An asparagine near the end of a helix stood out at this site, because in the starting model the binder's CDR3 loop met it with both a side chain and backbone hydrogen bonds. It belonged to our target, an HTH luxR-type domain-containing protein from Brevundimonas, and our binder was a nanobody. Every structure and every verdict on binding that follows came from prediction, and none was measured.

The target sequence was: MRQTPPFPLPARALTHRQRQCLTLAAEGLTSARIGTALGLSPRTVDEHLADACNLLGVRTRIQAVARLTAALSDSPTPVSTPP

The starting nanobody was: QVQLVESGGGLVQAGGSLRLSCVVSGSISKFLLLGWYRQAPGKQRELVAAIHSNGRTYYVDSVKGRFTISKDNAKKTVYLQMNSLKPEDTADYFCNLKYRGYIGNDVWGQGTQVTVSS

Predicted structure:
């Protein structure tokens, strides 16, 4: 069985629009509702999400959300509450 | 339908340079990502460099400062300039194209071998 090559670019490789769409999808919004929030057609939202999947090396938006969430968890510890 | 043809590989001594070319037969007006991958014997294929449709470039750490990816839209060609080559760069190099709009849209070239002798 042919394996897909190792292929995620880091989450920082997503465009601003791809990241916006994926973040809202992670919140459970449909493509139609994402489109309403961003001023995009649902078709354009679906294209952004598919492109995000391809960049992250996954086949579903749920997997893309998981990759985005994991990338955020791998960030350096956020600034601690300053004194 | 769309085909990628790599060229420019060969045998080179350490410290030398090569320029790989990848010619796209077909439209690149809707590309998402053009990239170079490499595979050494016994290893998994790995990303080397990529250029996004928005112009941003990405490199694996081991090649930063030595390799440069670029494209010429008029010639439908993506290049990998490889400088300061090391024996560790020995691999089969593959061009990859992703189109926008749907999942599973990869096109791969046949590969071109780069061998760096010490």

Residues are numbered sequentially along each chain, without an antibody numbering scheme. The asparagine was the target's N54, on a helix with D51 and L55, and the site extended to a proline-rich stretch near the target's N-terminus. Mutations were always in the binder, which had an N54 of its own. Each trial started from the best design so far, which I'll call the parent.

We began with L32E/L33H/N54T. In CDR1, L32 had rested against the target's D51 and L55, and L33 against its L9 and L55, while the binder's N54 only grazed target T15. Computed binding went down, and the model could not place the variant reliably. Polar groups probably suited that leucine patch poorly, especially an acid beside D51, though the three mutations could not be separated.

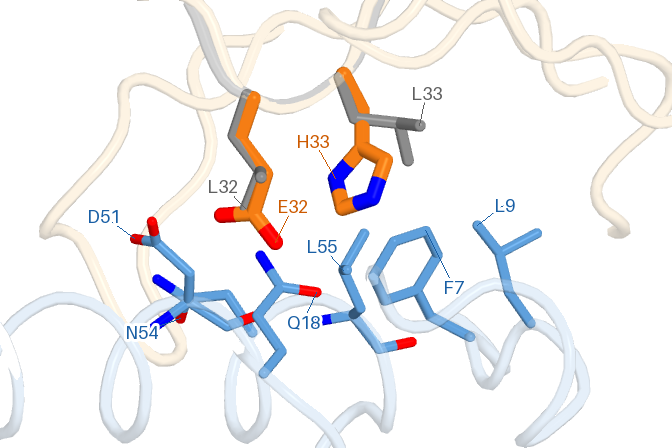
L32E and L33H, laid onto the parent's pose near target L9, D51 and L55, with old side chains in gray, new ones in orange and target residues in blue. Here and below, any dashes link polar atoms that lie close in one sampled model; the text goes by what most predictions agree on, which may be fewer bonds.

Next came Y58T in CDR2, where the tyrosine had leaned on the target's A13. This was expected to be a weaker binder, and its pose was uncertain. A short, branched threonine may have been unable to cover the surface that the ring had reached.

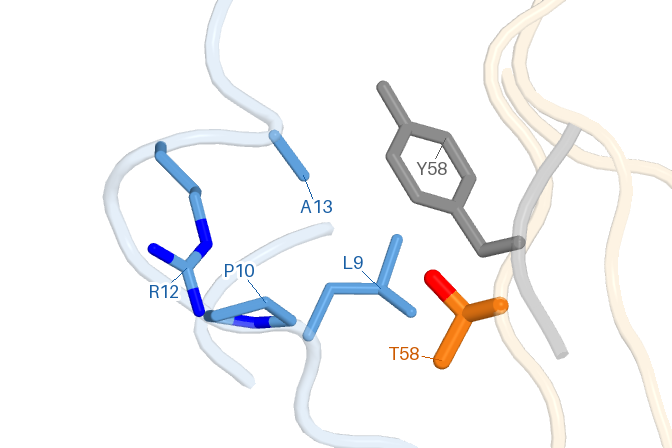
Y58T beside target P10, R12 and A13.

R100F replaced a CDR3 arginine that lay against the target's D51. The mutation was predicted to destabilize the complex, and no dependable pose emerged. The likely cost was the loss of a positive charge beside an acid, which a phenyl ring could not make up for.

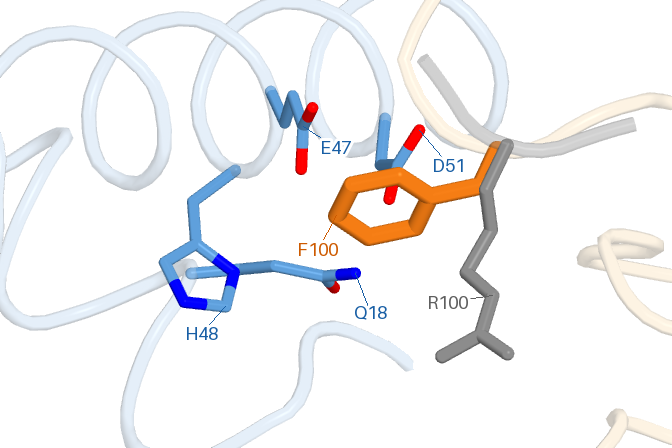
R100F, laid onto the parent's pose near target E47, H48 and D51.

L32H/G101M/G104T changed the leucine on target D51 and L55, along with two CDR3 glycines whose backbones had hydrogen-bonded to target D51 and N54, respectively. The variant was predicted to bind more weakly and had no clear placement. Histidine may have fitted the nonpolar contact badly, or the added side chains may have strained the loop.

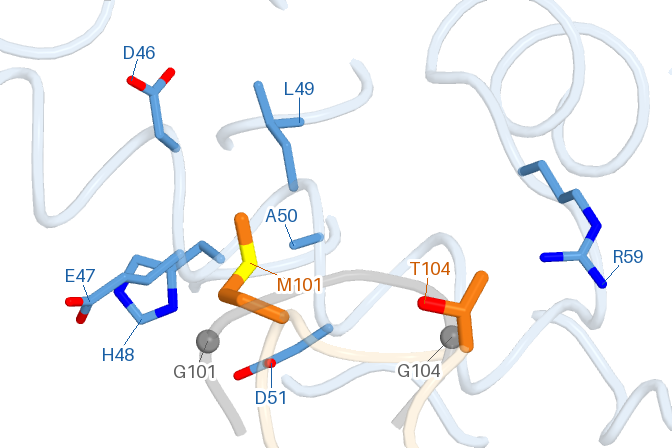
G101M and G104T, laid onto the parent's pose near target A50, D51 and R59.

L32V then shortened that same leucine, on target D51 and L55, with nothing else changed. Computed binding stayed about level, so the parent remained. Valine kept both contacts, suggesting that a smaller hydrophobic group was enough. Elsewhere, gains and losses seemed to offset each other: the binder picked up contacts to target F7 and A13, while H52 left target L55 and K98 left target N54.

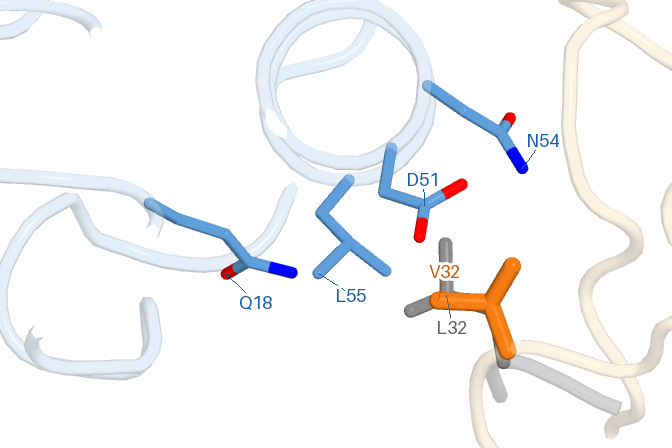
L32V next to target D51 and L55.

In Y58L/Y102L/N105K, the first tyrosine had touched target A13, the second had bonded to target N54 through its backbone, and N105 had no lasting partner. The variant was expected to bind about as well as the parent and was not kept. L58 still met A13, L102 kept the backbone bond, and K105 stayed free. Leucine apparently supplied enough nonpolar reach at 58 where threonine had not, and the bond at 102 needed no ring.

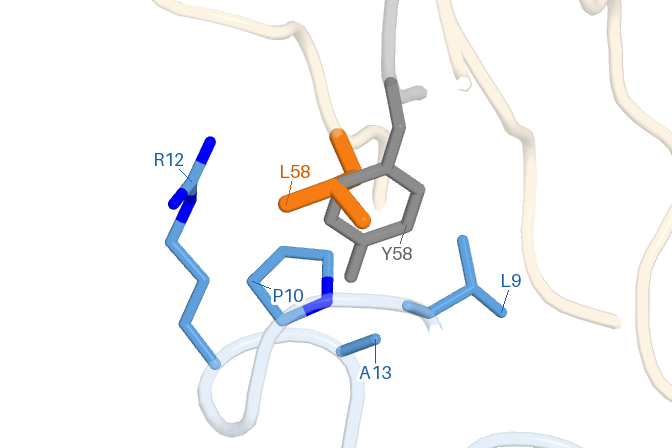
Y58L near target P10, R12 and A13.

K98R exchanged one positive residue for another in CDR3, where the lysine had lain against the target's N54. It was predicted to bind far more tightly and became the new parent. The arginine hydrogen-bonded to the backbone of target F7, N54 and L55. Its guanidinium group spreads several donors across a plane, which probably let it tie the helix end to the N-terminal stretch as lysine could not. The pose also shifted. H52 moved from target L55 to A13 and L14, L32 gained target N54, and R56 and G101 gave up their bonds to target R12 and D51.

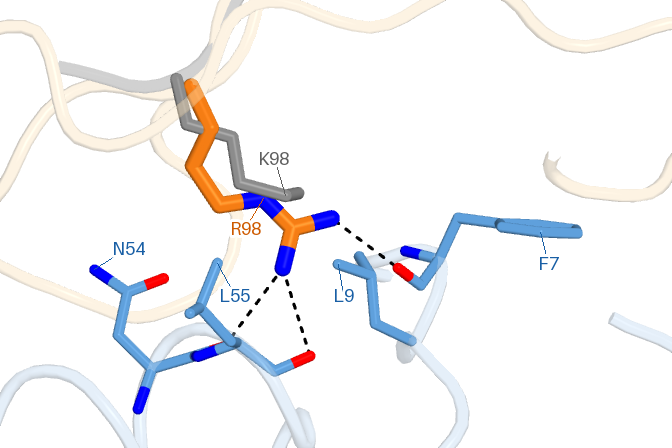
K98R with target F7, L9, N54 and L55, the old binder laid onto the new pose.

From that parent came R56Y/R98L/G101L. R56 had only brushed target H16, R98 had held its backbone bonds, and G101's backbone had bonded to target N54. Computed binding fell sharply, leaving no trustworthy pose. Leucine's side chain cannot donate hydrogen bonds, so position 98 was the natural suspect, although the other mutations may have contributed.

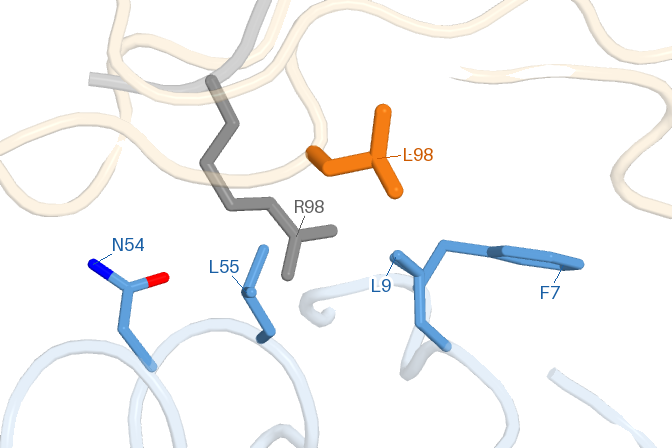
R98L, laid onto the parent's pose among target F7, L9, N54 and L55.

L33F/Y58F/R98S altered the leucine on target L9 and L55, the tyrosine now on target R12 and A13, and the arginine bonded to the target's backbone. This was expected to be a much weaker binder, and the model did not settle on a pose. Serine was probably too short to span the arginine's partners, and a ring at 33 might have added crowding.

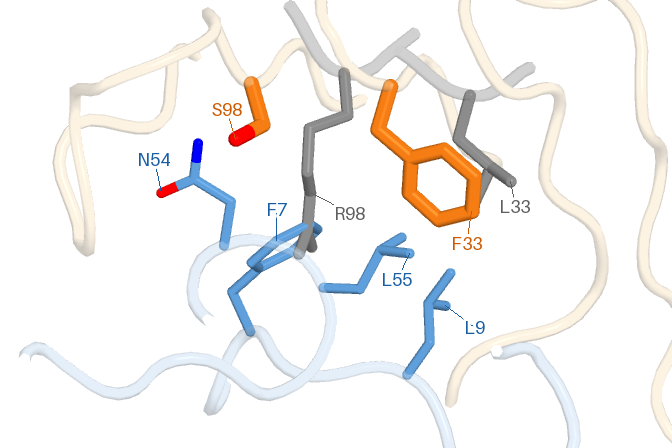
R98S and L33F with target F7, L9, N54 and L55.

R98V/G101H/I103L changed that arginine, the glycine bonded to target N54, and an isoleucine that had nestled against target P6, G57, V58 and R59. Together they were predicted to destabilize the complex severely, with no reliable placement. Valine's lack of side-chain donors offered a sufficient explanation, so we learned little about the other two positions.

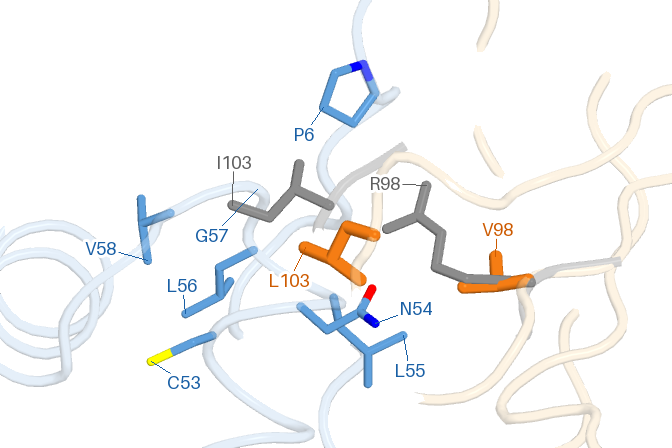
I103L and R98V, laid onto the parent's pose near target P6, N54, L55, G57 and V58.

N54E put an acid in place of the binder's own N54, which had just skimmed target T15 from CDR2. Computed binding was essentially unchanged, and the parent stayed. The glutamate touched T15 just as lightly, presumably too far toward the rim for its charge to matter.

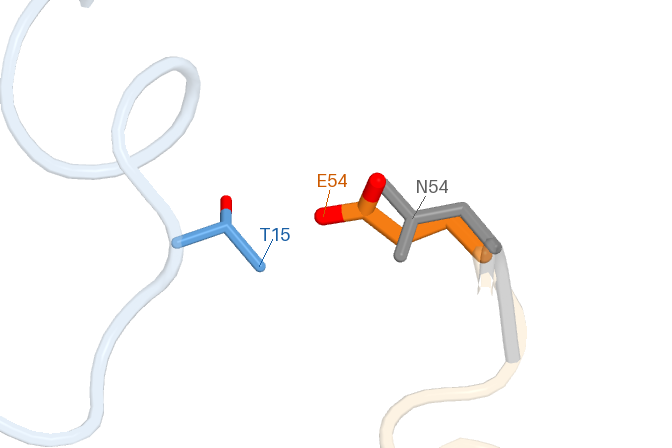
The binder's N54E beside target T15.

R98I tested on its own the arginine that bonded to target F7, N54 and L55. The variant was predicted to bind far more weakly, and its pose could not be pinned down. This time the loss belonged to position 98 alone. Hydrophobic bulk seemed no substitute for hydrogen bonds to the target's backbone.

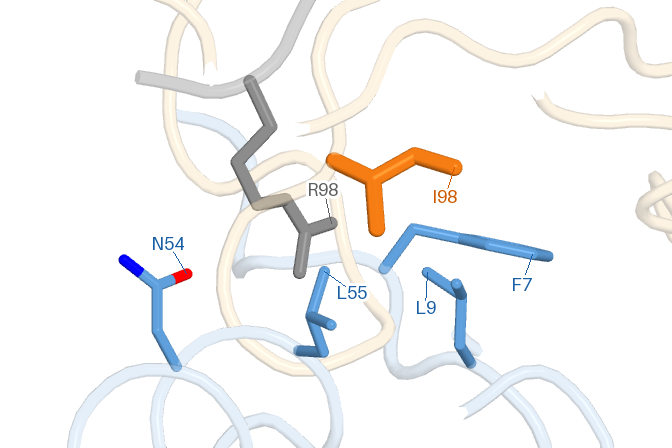
R98I, laid onto the parent's pose with target F7, L9, N54 and L55.

G101Q added a side chain to the glycine whose backbone had bonded to target N54. It was predicted neither to stabilize nor to destabilize the complex appreciably, and was not carried forward. The glutamine found no steady partner, but the backbone of neighboring R100 took up a bond to N54, which likely compensated.

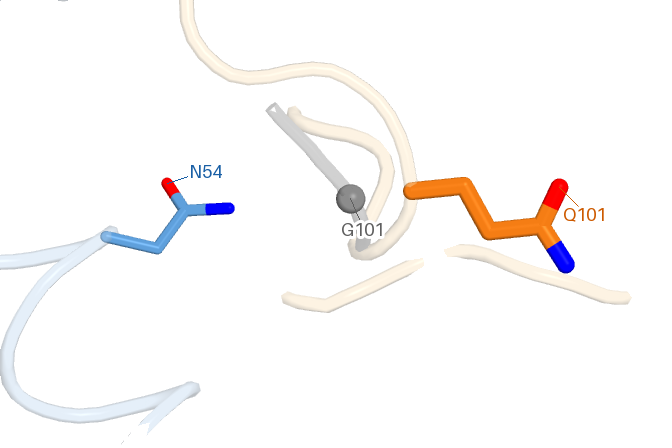
G101Q near target N54.

G101Y placed an aromatic ring at the same glycine, the one bonded to target N54. Computed binding hardly moved, so we kept the parent. Again the new residue made no lasting contact and R100's backbone supplied the bond. In this pose the loop appeared to have room for a large side chain but nothing to gain from it.

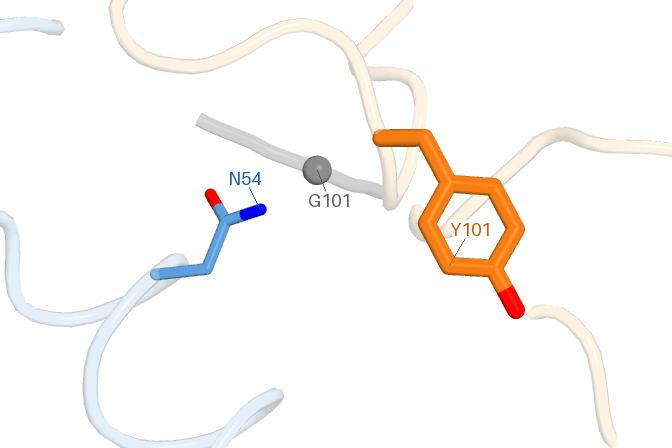
G101Y near target N54.

With R98Y, a tyrosine replaced the arginine linking the backbone of target F7, N54 and L55. A much weaker binder was expected, and no convincing pose was found. Tyrosine can donate a hydrogen bond, but one hydroxyl on a rigid ring probably could not reproduce the guanidinium's network.

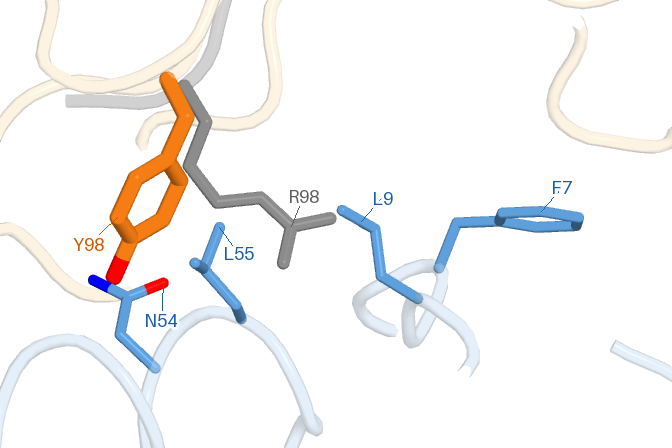
R98Y, laid onto the parent's pose with target F7, L9, N54 and L55.

I28T/L34M/R56E combined two CDR1 positions that had no steady target contact with the CDR2 arginine that grazed target H16. Computed binding rose substantially, and this became the parent. E56 settled against target T15 and hydrogen-bonded to the backbone of H16. Y58 gained target P10, while framework L47 lost target L9. Backbone amides at the start of a helix often welcome a carboxylate, which made E56 a plausible cause. T28 and M34 still made no steady contact, but they could have reshaped CDR1, so the credit stayed with the set.

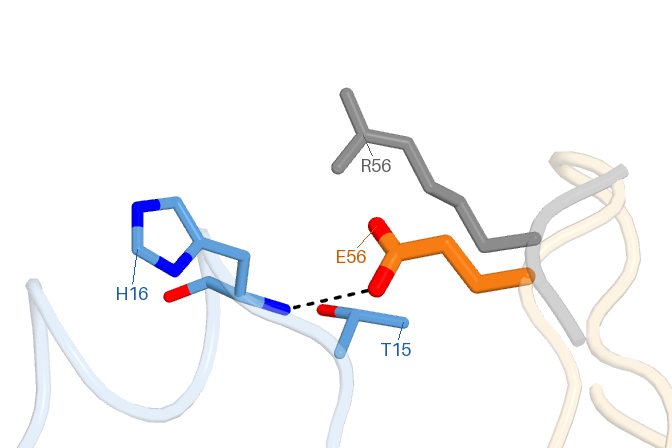
R56E with target T15 and H16.

L33V trimmed the leucine that had spanned target L9 and L55. It was predicted to bind about as tightly as the parent, which we retained. Valine kept L55 and no longer reached L9, suggesting that the L9 contact was dispensable here.

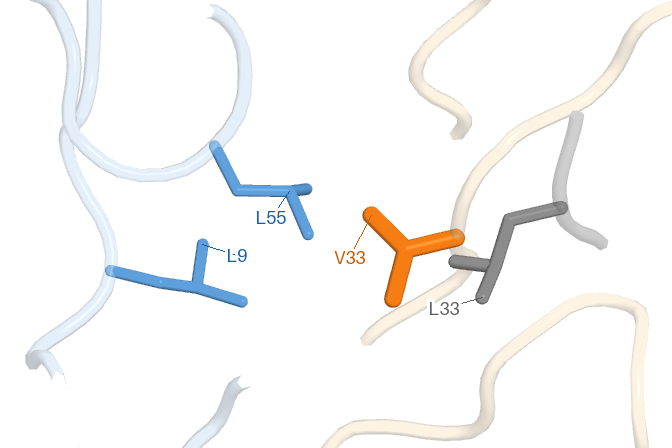
L33V with target L9 and L55.

L33K/R100L/G101D changed that leucine on target L9 and L55, the arginine now salt-bridged to target D51, and the glycine bonded to target N54. The combination was predicted to destabilize the complex greatly and gave no credible pose. It put a charge into a nonpolar patch, removed the salt bridge and brought an acid near D51. Any of these could have been responsible.

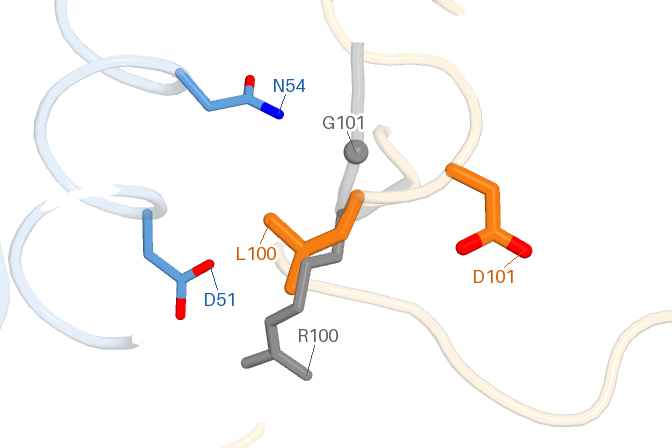
R100L and G101D, laid onto the parent's pose near target D51 and N54.

N54Y enlarged the binder's N54, which had been in glancing contact with target T15. Computed binding went down, and the mutation was dropped. The tyrosine only brushed target E47, while Y58 lost target P10 and L47 regained target L9. Since glutamate had been tolerated here, the ring may have nudged CDR2, but these small changes did not clearly explain the loss.

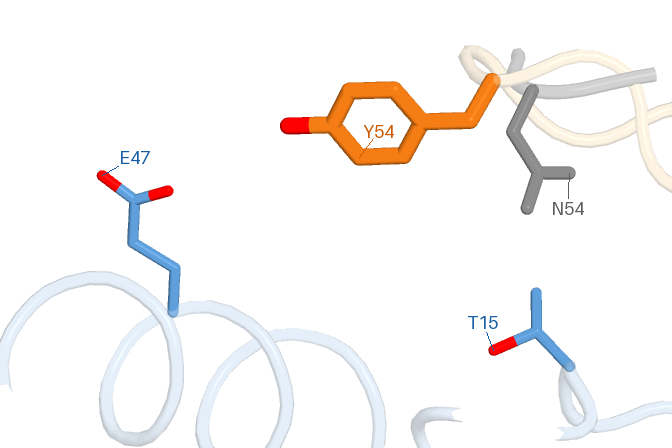
The binder's N54Y with target T15 and E47.

The best design overall was therefore I28T/L34M/R56E/K98R. It had a confidently modelled interface and was predicted to bind far more tightly than the starting nanobody.

Its sequence was: QVQLVESGGGLVQAGGSLRLSCVVSGSTSKFLLMGWYRQAPGKQRELVAAIHSNGETYYVDSVKGRFTISKDNAKKTVYLQMNSLKPEDTADYFCNLRYRGYIGNDVWGQGTQVTVSS

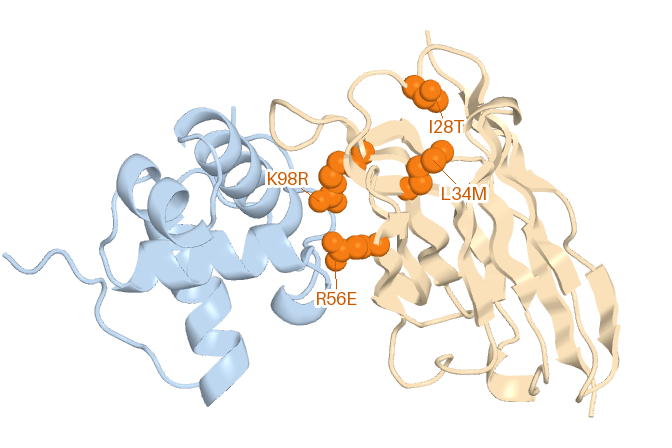
The whole final complex, with the target in pale blue, the binder in pale orange and the side chains that differ from the start as orange spheres.

So what did this target want? Above all, the predictions favored arginine at binder position 98, bonding to the backbone of target F7, N54 and L55. Lysine was far poorer, as was every variant with a hydrophobic, aromatic or small residue there. They also favored arginine at 100 beside target D51, with the CDR3 backbone bonded to target N54. Glutamate at 56, facing target T15 and H16, was favored too, though only tested together with T28 and M34.

Around those polar anchors, the predictions favored nonpolar cover: leucine or valine at 32 and 33 over target L55, and tyrosine, or perhaps leucine, at 58 over target A13. In the best model, the binder's I103 covered target G57 to R59, its Y37, R45 and W108 surrounded target F7, and its D61 paired with target R12, although no trial isolated those contacts. Position 101 tolerated glutamine or tyrosine without benefit. The things to avoid were replacing either CDR3 arginine, threonine at 58, tyrosine at the binder's 54 and, less certainly, polar or charged groups at 32 and 33.